# Nanobody design against archaeal elongation factor 1-beta

The nanobody covers a surface of archaeal elongation factor 1-beta made mostly of beta strands, together with residues near both ends of the chain. Valine and leucine side chains lie there among charged ones, including several lysines.

Target sequence: MELNVVTTLRIMPTDPGIDLESIKEDLEEIVKQFGKIHKTEVKPVAFGLNSLEVVILLNDSKGGMEEIESRVRGLNGVGSVEVIDISRL

Starting nanobody: QVQLVESGGGLVQPGGSLRLSCAASGITFRDSILGWYRQAPGKQRELVARSLDDDTTQYADSVKGRFTISRDNDKSTVYLQMNSLKPEDTAVYYCNILDYIEGTGRLRDSWGQGTQVTVSS

A model of the two together, with the target as the first chain:
């Protein structure tokens, strides 16, 4: 599978108490079906709340990106998912 | 500012070898996606090799087994070892670096000026 798209997702948890490592582990299971995680970063947003930013490499076949976004939005503890960058390699 | 400097091109006989280097400054090299592209006269620029990370590389079918991309994160340098060169490999070779801009979540696409490789029978 040729990895030819790079994208950055920003994932916001529902509350400050949510375990971002659990979200990251679940994300890894989702993404490995379509590509690979290149980099993750925990970023403070405000007042004890952190976001998870993830750079993902994937193939540009139809449905891959949409499927990832849909599954990630369905994870326990995920409040929102934003695509903040997308580029073809 | 980001600066990419290619070197190592030149004139070589068929079957010969060259090693291209691309030294980068102004970026966080370790997390970068590194690539070598080439453009022959009258053709579109094409991917030759890409290093996605320390463990993952991609190659064009036409160069598999002959070319090797490698990276030296300490020297912020990407290499292309080109063996068994053919006249069809004649082109201007460009390095490409896609680096993560800290604090933004965005990737920056940077290109070198190119280095000529000529394989003459």
């Amino acid at each position: 599978m040729e990895l030819n798209v790079v994208t950055t997702l920003r994932i916001m948890p529902t509350d400050p108490g949510i375990d971002l490592e659990s979200i990251k582990e679940d994300l890894e299971e989702i993404v490995k079906q379509f590509g690979k995680i290149h980099k993750t970063e925990v970023k403070p947003v405000a007042f004890g709340l952190n976001s998870l930013e993830v750079v993902i490499l994937l193939n540009d076949s139809k449905g891959g990106m949409e499927e990832i976004e849909s599954r990630v939005r369905g994870l326990n503890g995920v409040g929102s998912v934003e695509v903040i960058d997308i580029s073809r390699l | 500012q980001v600066q990419l400097v290619e070197s190592g091109g030149g004139l070589v006989q068929p079957g010969g070898s060259l090693r291209l280097s691309c030294a980068a400054s102004g970026i966080t090299f370790r997390d970068s996606i590194l690539g070598w592209y080439r453009q022959a006269p009258g053709k579109q620029r094409e991917l030759v090799a890409r290093s996605l990370d320390d463990d993952t590389t991609q190659y064009a079918d036409s160069v598999k087994g002959r070319f090797t991309i490698s990276r030296d994160n300490d020297k912020s340098t990407v290499y292309l070892q080109m063996n068994s060169l053919k006249p069809e490999d004649t082109a201007v070779y460009y390095c490409n670096i896609l680096d993560y801009i800290e604090g933004t979540g965005r990737l920056r696409d940077s290109w070198g000026q190119g280095t000529q490789v000529t394989v003459s029978s």

Numbering runs sequentially along each chain and follows no antibody scheme. All structures and outcomes here are computed predictions, and none has been measured. Each variant is built on the running best and compared with it. Replacements are always in the binder, and target residues are labelled as such.

## Glutamine 58 to serine and leucine 107 to tryptophan

This pair is predicted to be strongly deleterious. In the starting design, Gln58 in CDR2 hydrogen bonds to the backbone of target Leu3, while Leu107 in CDR3 rests against target Val6 and makes a backbone hydrogen bond to target Asp85. The variant has no reliable binding position. Serine may be too short or tryptophan too bulky, but their effects cannot be separated.

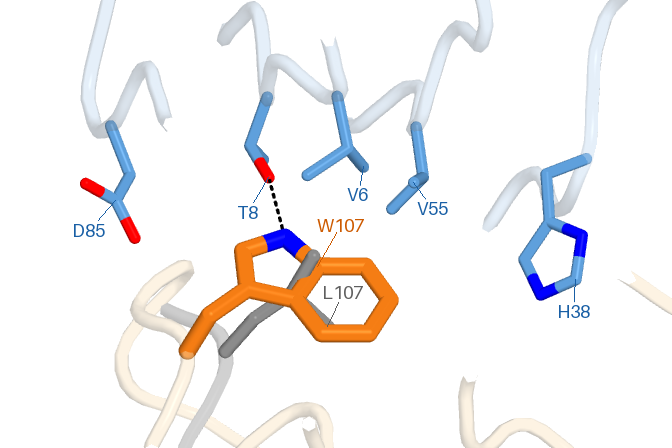
Leucine 107 to tryptophan near target Val6, Thr8 and Asp85, with the old side chain gray, the new one orange and target residues blue. Here and below, any dashes link polar atoms that lie close in one sampled model; the text goes by what most predictions agree on, which may be fewer bonds.

## Tyrosine 100 to lysine and glycine 105 to aspartate

The prediction for these CDR3 replacements is strongly deleterious. Tyr100 lies against target Lys39 and Val55 and hydrogen bonds to target Glu41 and Glu53, and the Gly105 backbone bonds to target Thr8. With the two new charges, no convincing complex emerges, so the cause is unresolved.

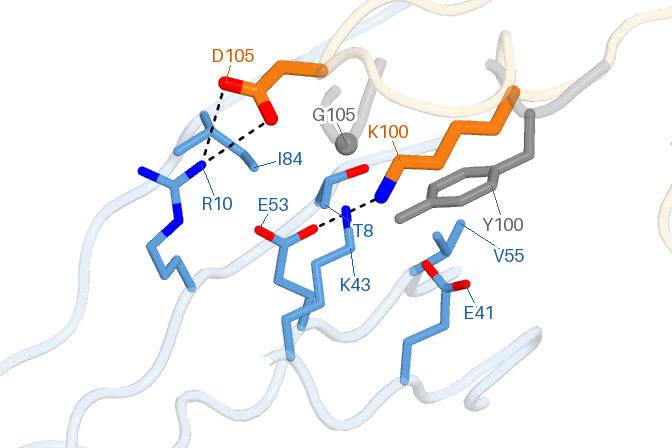
Tyrosine 100 to lysine and glycine 105 to aspartate, with target Thr8, Glu41, Glu53 and Val55.

## Leucine 98 to serine and glycine 103 to aspartate

Together these are predicted to be neutral, and neither is kept. Both CDR3 positions are peripheral: Leu98 grazes target Val6 and Leu89, Ser98 grazes only the latter, and residue 103 brushes target Lys43 in either form. Having so little contact to lose probably explains the tolerance.

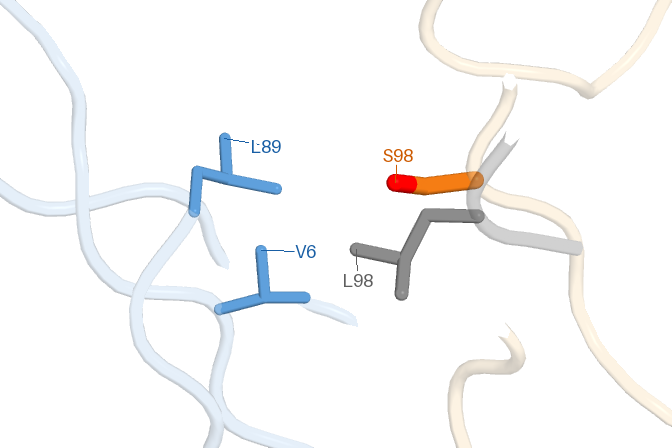
Leucine 98 to serine, beside target Val6 and Leu89.

## Leucine 52 to asparagine

On its own, this replacement is predicted to be strongly deleterious. Leu52 in CDR2 packs against target Leu3, whereas the Asn52 variant has no dependable placement on the target. Asparagine is similar in size but polar, which suggests that the hydrophobic contact helps anchor the nanobody.

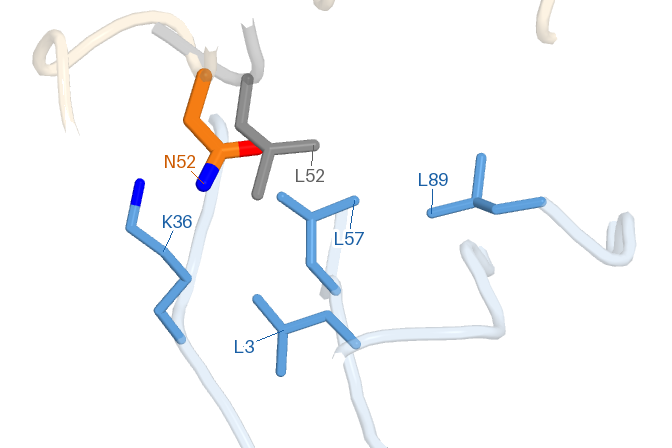
Leucine 52 to asparagine, among target Leu3, Lys36, Leu57 and Leu89.

## Aspartate 53 to glycine and glycine 105 to histidine

This variant is predicted to be deleterious. His105 hydrogen bonds to target Arg10 and Glu53 and touches target Ile84, in place of the backbone bond to target Thr8. In CDR2, Gly53 gives up the salt bridge to target Lys36, and Thr56 loses its bond to the same lysine. Binder Asp54 picks up the salt bridge, but the new contacts apparently do not repay the losses.

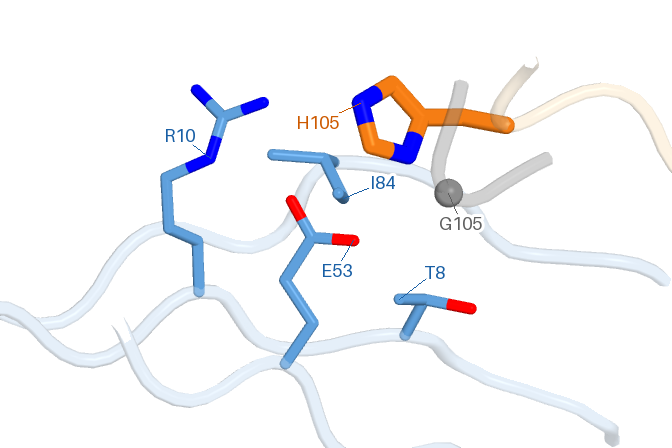
Glycine 105 to histidine, with target Thr8, Arg10, Glu53 and Ile84.

## Leucine 107 to arginine

Arginine here is predicted to be beneficial, and the variant becomes the running best. Where leucine sits on target Val6, Arg107 hydrogen bonds to target Ser87 and the backbone of target Arg88. Its long side chain and polar tip plausibly suit this end of the target chain. Elsewhere, binder Ile33 gains contact with target His38, and Tyr100 leaves target Lys39 and Glu53.

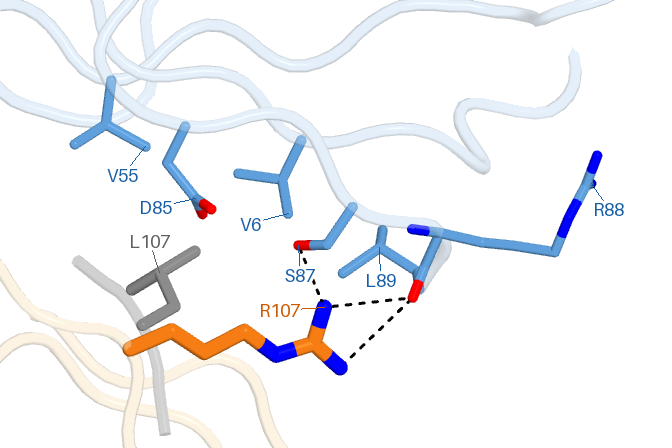
Leucine 107 to arginine, with target Val6, Asp85, Ser87 and Arg88.

## Threonine 56 to tyrosine and glutamine 58 to histidine

A strongly deleterious effect is predicted for this CDR2 pair. Thr56 hydrogen bonds to target Lys36, and Gln58 to the backbone of target Leu3. Tyr56 instead leans on those two residues, and His58 on target Glu2. Ring packing seems a poor substitute for the two hydrogen bonds, even with a new salt bridge from binder Arg50 to target Glu2.

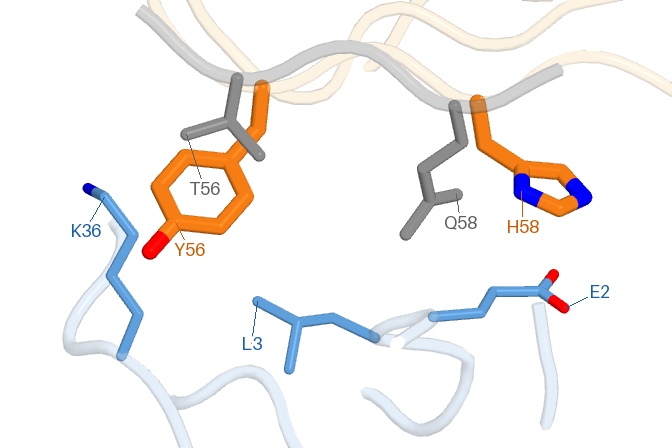
Threonine 56 to tyrosine and glutamine 58 to histidine, near target Glu2, Leu3 and Lys36.

## Isoleucine 33 to valine and tyrosine 100 to leucine

These two are predicted to be strongly deleterious. Ile33 in CDR1 packs against target His38, which the shorter valine hardly reaches. Tyr100 covers target Val6 and Val55, while Leu100 keeps only the latter, and the Gly103 backbone loses a bond to target Lys43. Thinner packing may be responsible, though neither replacement is tested alone.

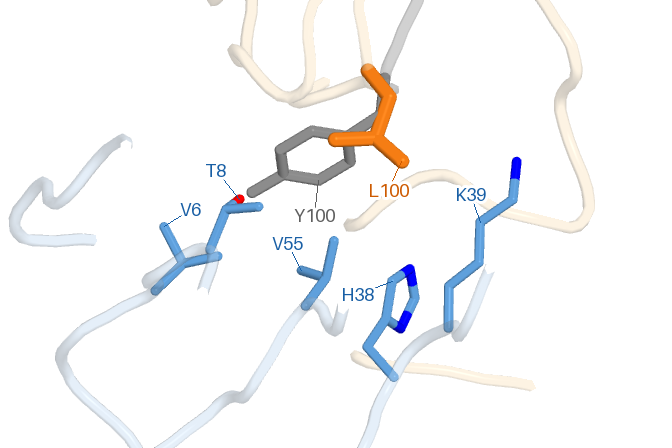
Tyrosine 100 to leucine, with target Val6, His38 and Val55.

## Threonine 56 to isoleucine and tyrosine 100 to histidine

The combination is predicted to be deleterious. Ile56 still touches target Lys36 but lacks the hydroxyl that bonds to it. His100 leaves target Val6 and Val55 and only skims target Lys39 and Lys43, and binder Arg107 loses its bond to target Ser87. Any of these losses could contribute.

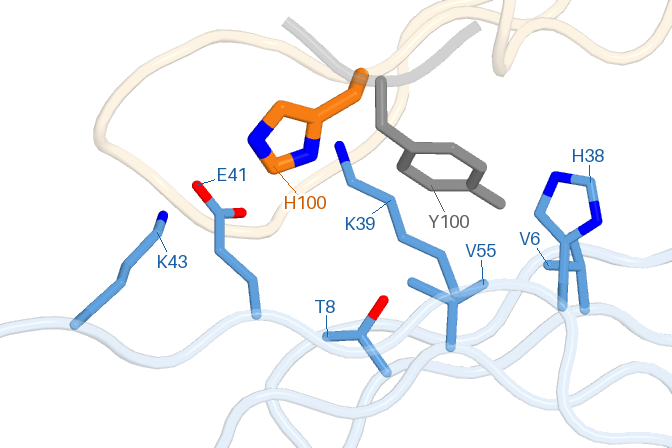
Tyrosine 100 to histidine, with target Val6, Lys39, Lys43 and Val55.

## Aspartate 31 to asparagine and tyrosine 100 to valine

This pair is predicted to be beneficial, and both replacements enter the running best. Asn31 in CDR1 keeps the backbone bond to target His38 and adds packing against target Lys39. Val100 retains target Val55 but lets go of target Val6. Meanwhile, the backbones of Gly105 and Arg107 gain bonds to target Thr8 and Asp85, so CDR3 may settle better against the strands. Neither replacement can be credited alone, but an aromatic ring at 100 appears dispensable.

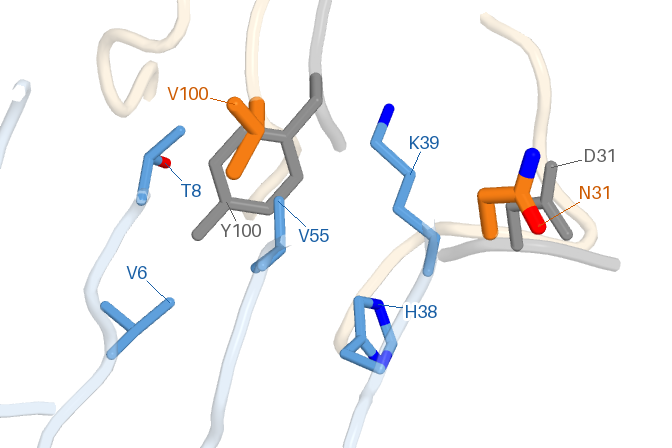
Aspartate 31 to asparagine and tyrosine 100 to valine, with target Val6, His38, Lys39 and Val55.

## Arginine 107 to leucine and aspartate 109 to arginine

The predicted effect is beneficial, making this variant the running best. Leu107 gives up arginine's side-chain bonds but keeps the backbone bond to target Asp85, and it nestles against target Val6, Thr8, Asp85, Ile86 and Ser87. Arg109 takes over the bond to the backbone of target Arg88, whereas Asp109 has no lasting contact. The two CDR3 positions seem to divide the work, one packing and one hydrogen bonding. Binder Ile33 also gains target Val6 and Leu89, and Arg50 bonds to the backbone of target Leu89, while Val100 loses target Val55.

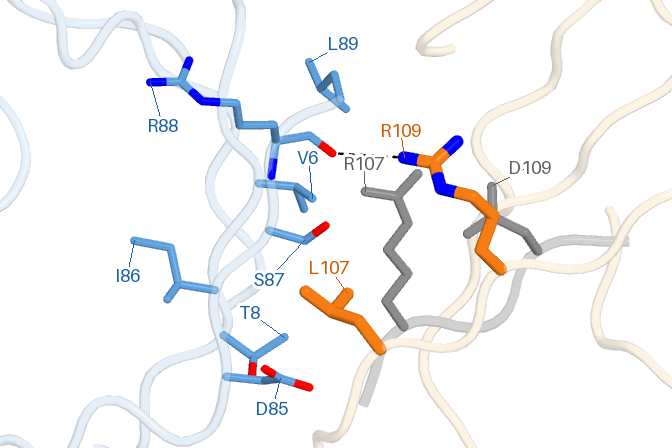
Arginine 107 to leucine and aspartate 109 to arginine, with target Val6, Thr8 and Asp85 through Leu89.

## Asparagine 31 to aspartate and leucine 52 to asparagine

In combination, these are predicted to be strongly deleterious. Asp31 turns packing on target Lys39 into a salt bridge. Leu52 contacts target Leu3, Leu57 and Leu89, but Asn52 keeps only the middle one and adds a backbone bond to target His38. Binder Arg50 and Thr56 also lose their bonds to target Leu89 and Lys36. Given its earlier result alone, Asn52 is the likelier cause.

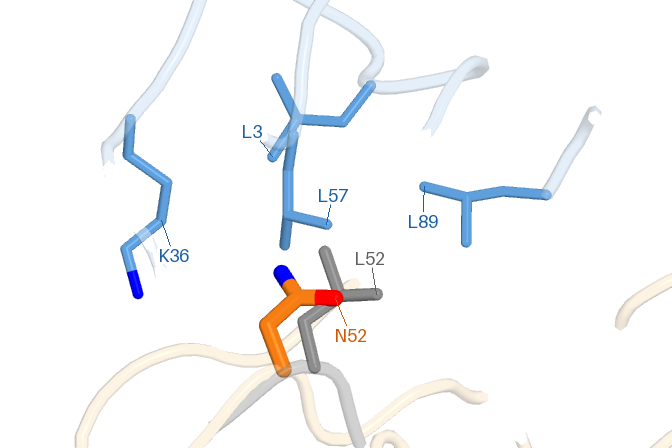
Leucine 52 to asparagine, shown with target Leu3, Lys36, Leu57 and Leu89.

## Leucine 107 to glutamate

Glutamate is predicted to be strongly deleterious. It keeps part of leucine's packing and adds hydrogen bonds to target Thr8, Ile86 and Ser87, but it brings a negative charge close to target Asp85. Repulsion and the cost of stripping water from a carboxylate probably outweigh those bonds. Binder Glu102 likewise ends up near the negative charge of target Glu41.

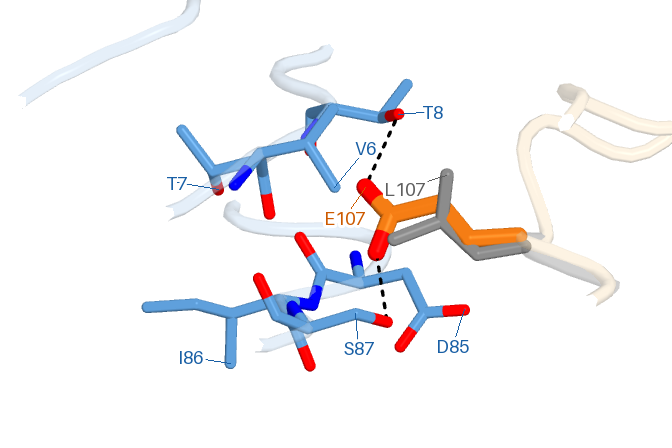
Leucine 107 to glutamate, with target Val6, Thr8, Asp85, Ile86 and Ser87.

## Arginine 50 to tryptophan and leucine 52 to serine

The prediction for this CDR2 variant is deleterious. Ser52 withdraws from the three target leucines, only grazing target Lys36, His38 and Leu57. Trp50 spreads over target Leu3, Leu57 and Leu89 but loses arginine's bond to the backbone of target Leu89. The large ring may partly compensate for the missing leucine.

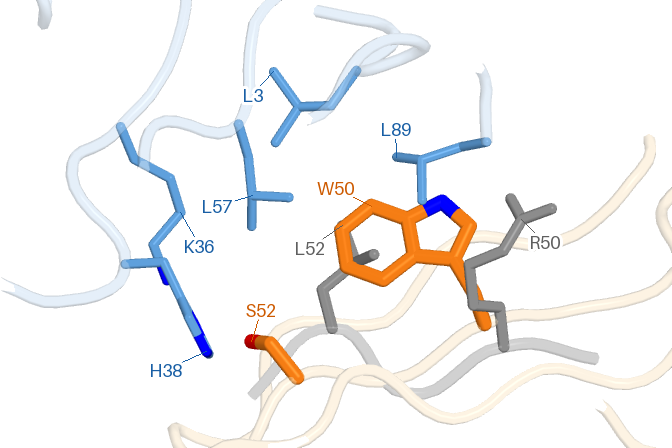
Arginine 50 to tryptophan and leucine 52 to serine, with target Leu3, Leu57 and Leu89.

## Leucine 52 to alanine and arginine 106 to lysine

These replacements are predicted to be strongly deleterious. Lys106 in CDR3 bonds to the backbone of target Ile84 and packs on target Asp85, both of which Arg106 scarcely meets. Ala52, however, trades contact with three leucines for faint contact with target His38 and Leu57. A methyl group is probably too small to fill the space.

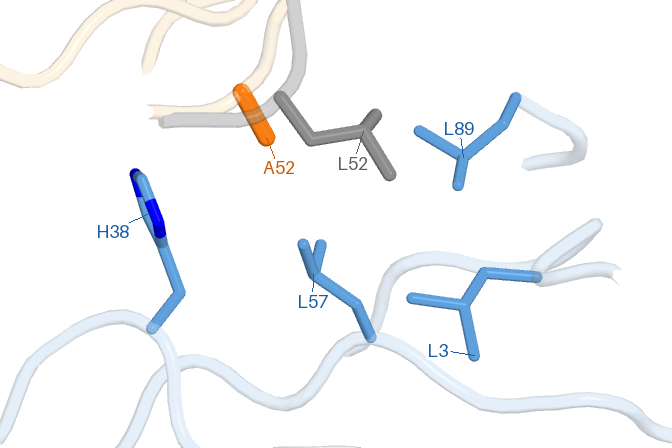
Leucine 52 to alanine, with target Leu3, His38, Leu57 and Leu89.

## Leucine 52 to tryptophan and aspartate 53 to proline

This variant is predicted to be strongly deleterious. It alters both the residue on the target's leucine cluster and the one forming a salt bridge with target Lys36, and no trustworthy binding arrangement results. Tryptophan may crowd the cluster, while proline removes the charge and could distort CDR2.

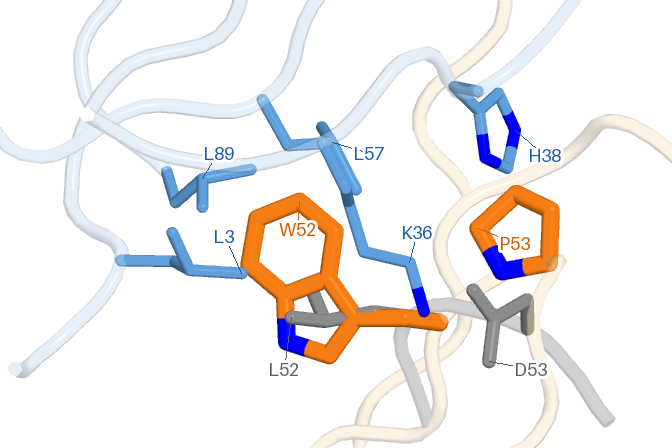
Leucine 52 to tryptophan and aspartate 53 to proline, laid onto the earlier design's pose beside target Leu3, Lys36, Leu57 and Leu89.

## Leucine 52 to threonine

A strongly deleterious outcome is predicted for threonine. Thr52 keeps target Leu57 but loses target Leu3 and Leu89. Binder Ile33 also loses target Val6, and Gln58 its bond to target Leu3. A short, partly polar side chain seems unable to span the cluster or hold neighboring contacts in place.

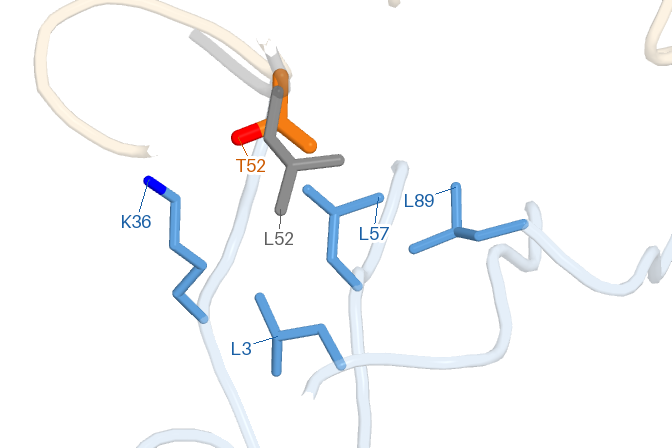
Leucine 52 to threonine, with target Leu3, Lys36, Leu57 and Leu89.

## The final design and what the target favors

The overall best carries aspartate 31 to asparagine, tyrosine 100 to valine and aspartate 109 to arginine, with position 107 back at leucine. Together these are predicted to be strongly beneficial relative to the start, and the interface is modelled with confidence.

Final nanobody: QVQLVESGGGLVQPGGSLRLSCAASGITFRNSILGWYRQAPGKQRELVARSLDDDTTQYADSVKGRFTISRDNDKSTVYLQMNSLKPEDTAVYYCNILDVIEGTGRLRRSWGQGTQVTVSS

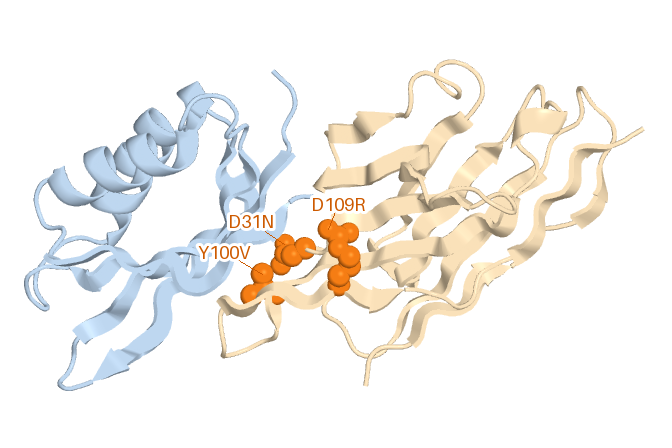
The final complex, with the target pale blue, the binder pale orange and side chains that differ from the start as orange spheres.

The predictions favor two hydrophobic anchors on the binder. Leu52 spans target Leu3, Leu57 and Leu89, and Leu107 lies between target Val6 and the strand around target Asp85. Ile33 supports them by touching target Val6 and Leu89. Arginine also suits 107, but the best arrangement has leucine there and arginine at 109, bonding to the backbone of target Arg88.

Around these anchors, the favored design has well-placed polar groups. Asp53 and Thr56 engage target Lys36, Arg50 and Gln58 bond to the backbones of target Leu89 and Leu3, and the backbones of Asn31 and Gly105 bond to target His38 and Thr8. Most of this evidence comes from paired replacements, so individual contributions are less certain. Position 100 accepts valine, at least alongside Asn31.

The predictions disfavor smaller or polar side chains at 52 and a negative charge at 107. More tentatively, they disfavor tryptophan at either anchor and trading CDR2 hydrogen bonds for packing alone.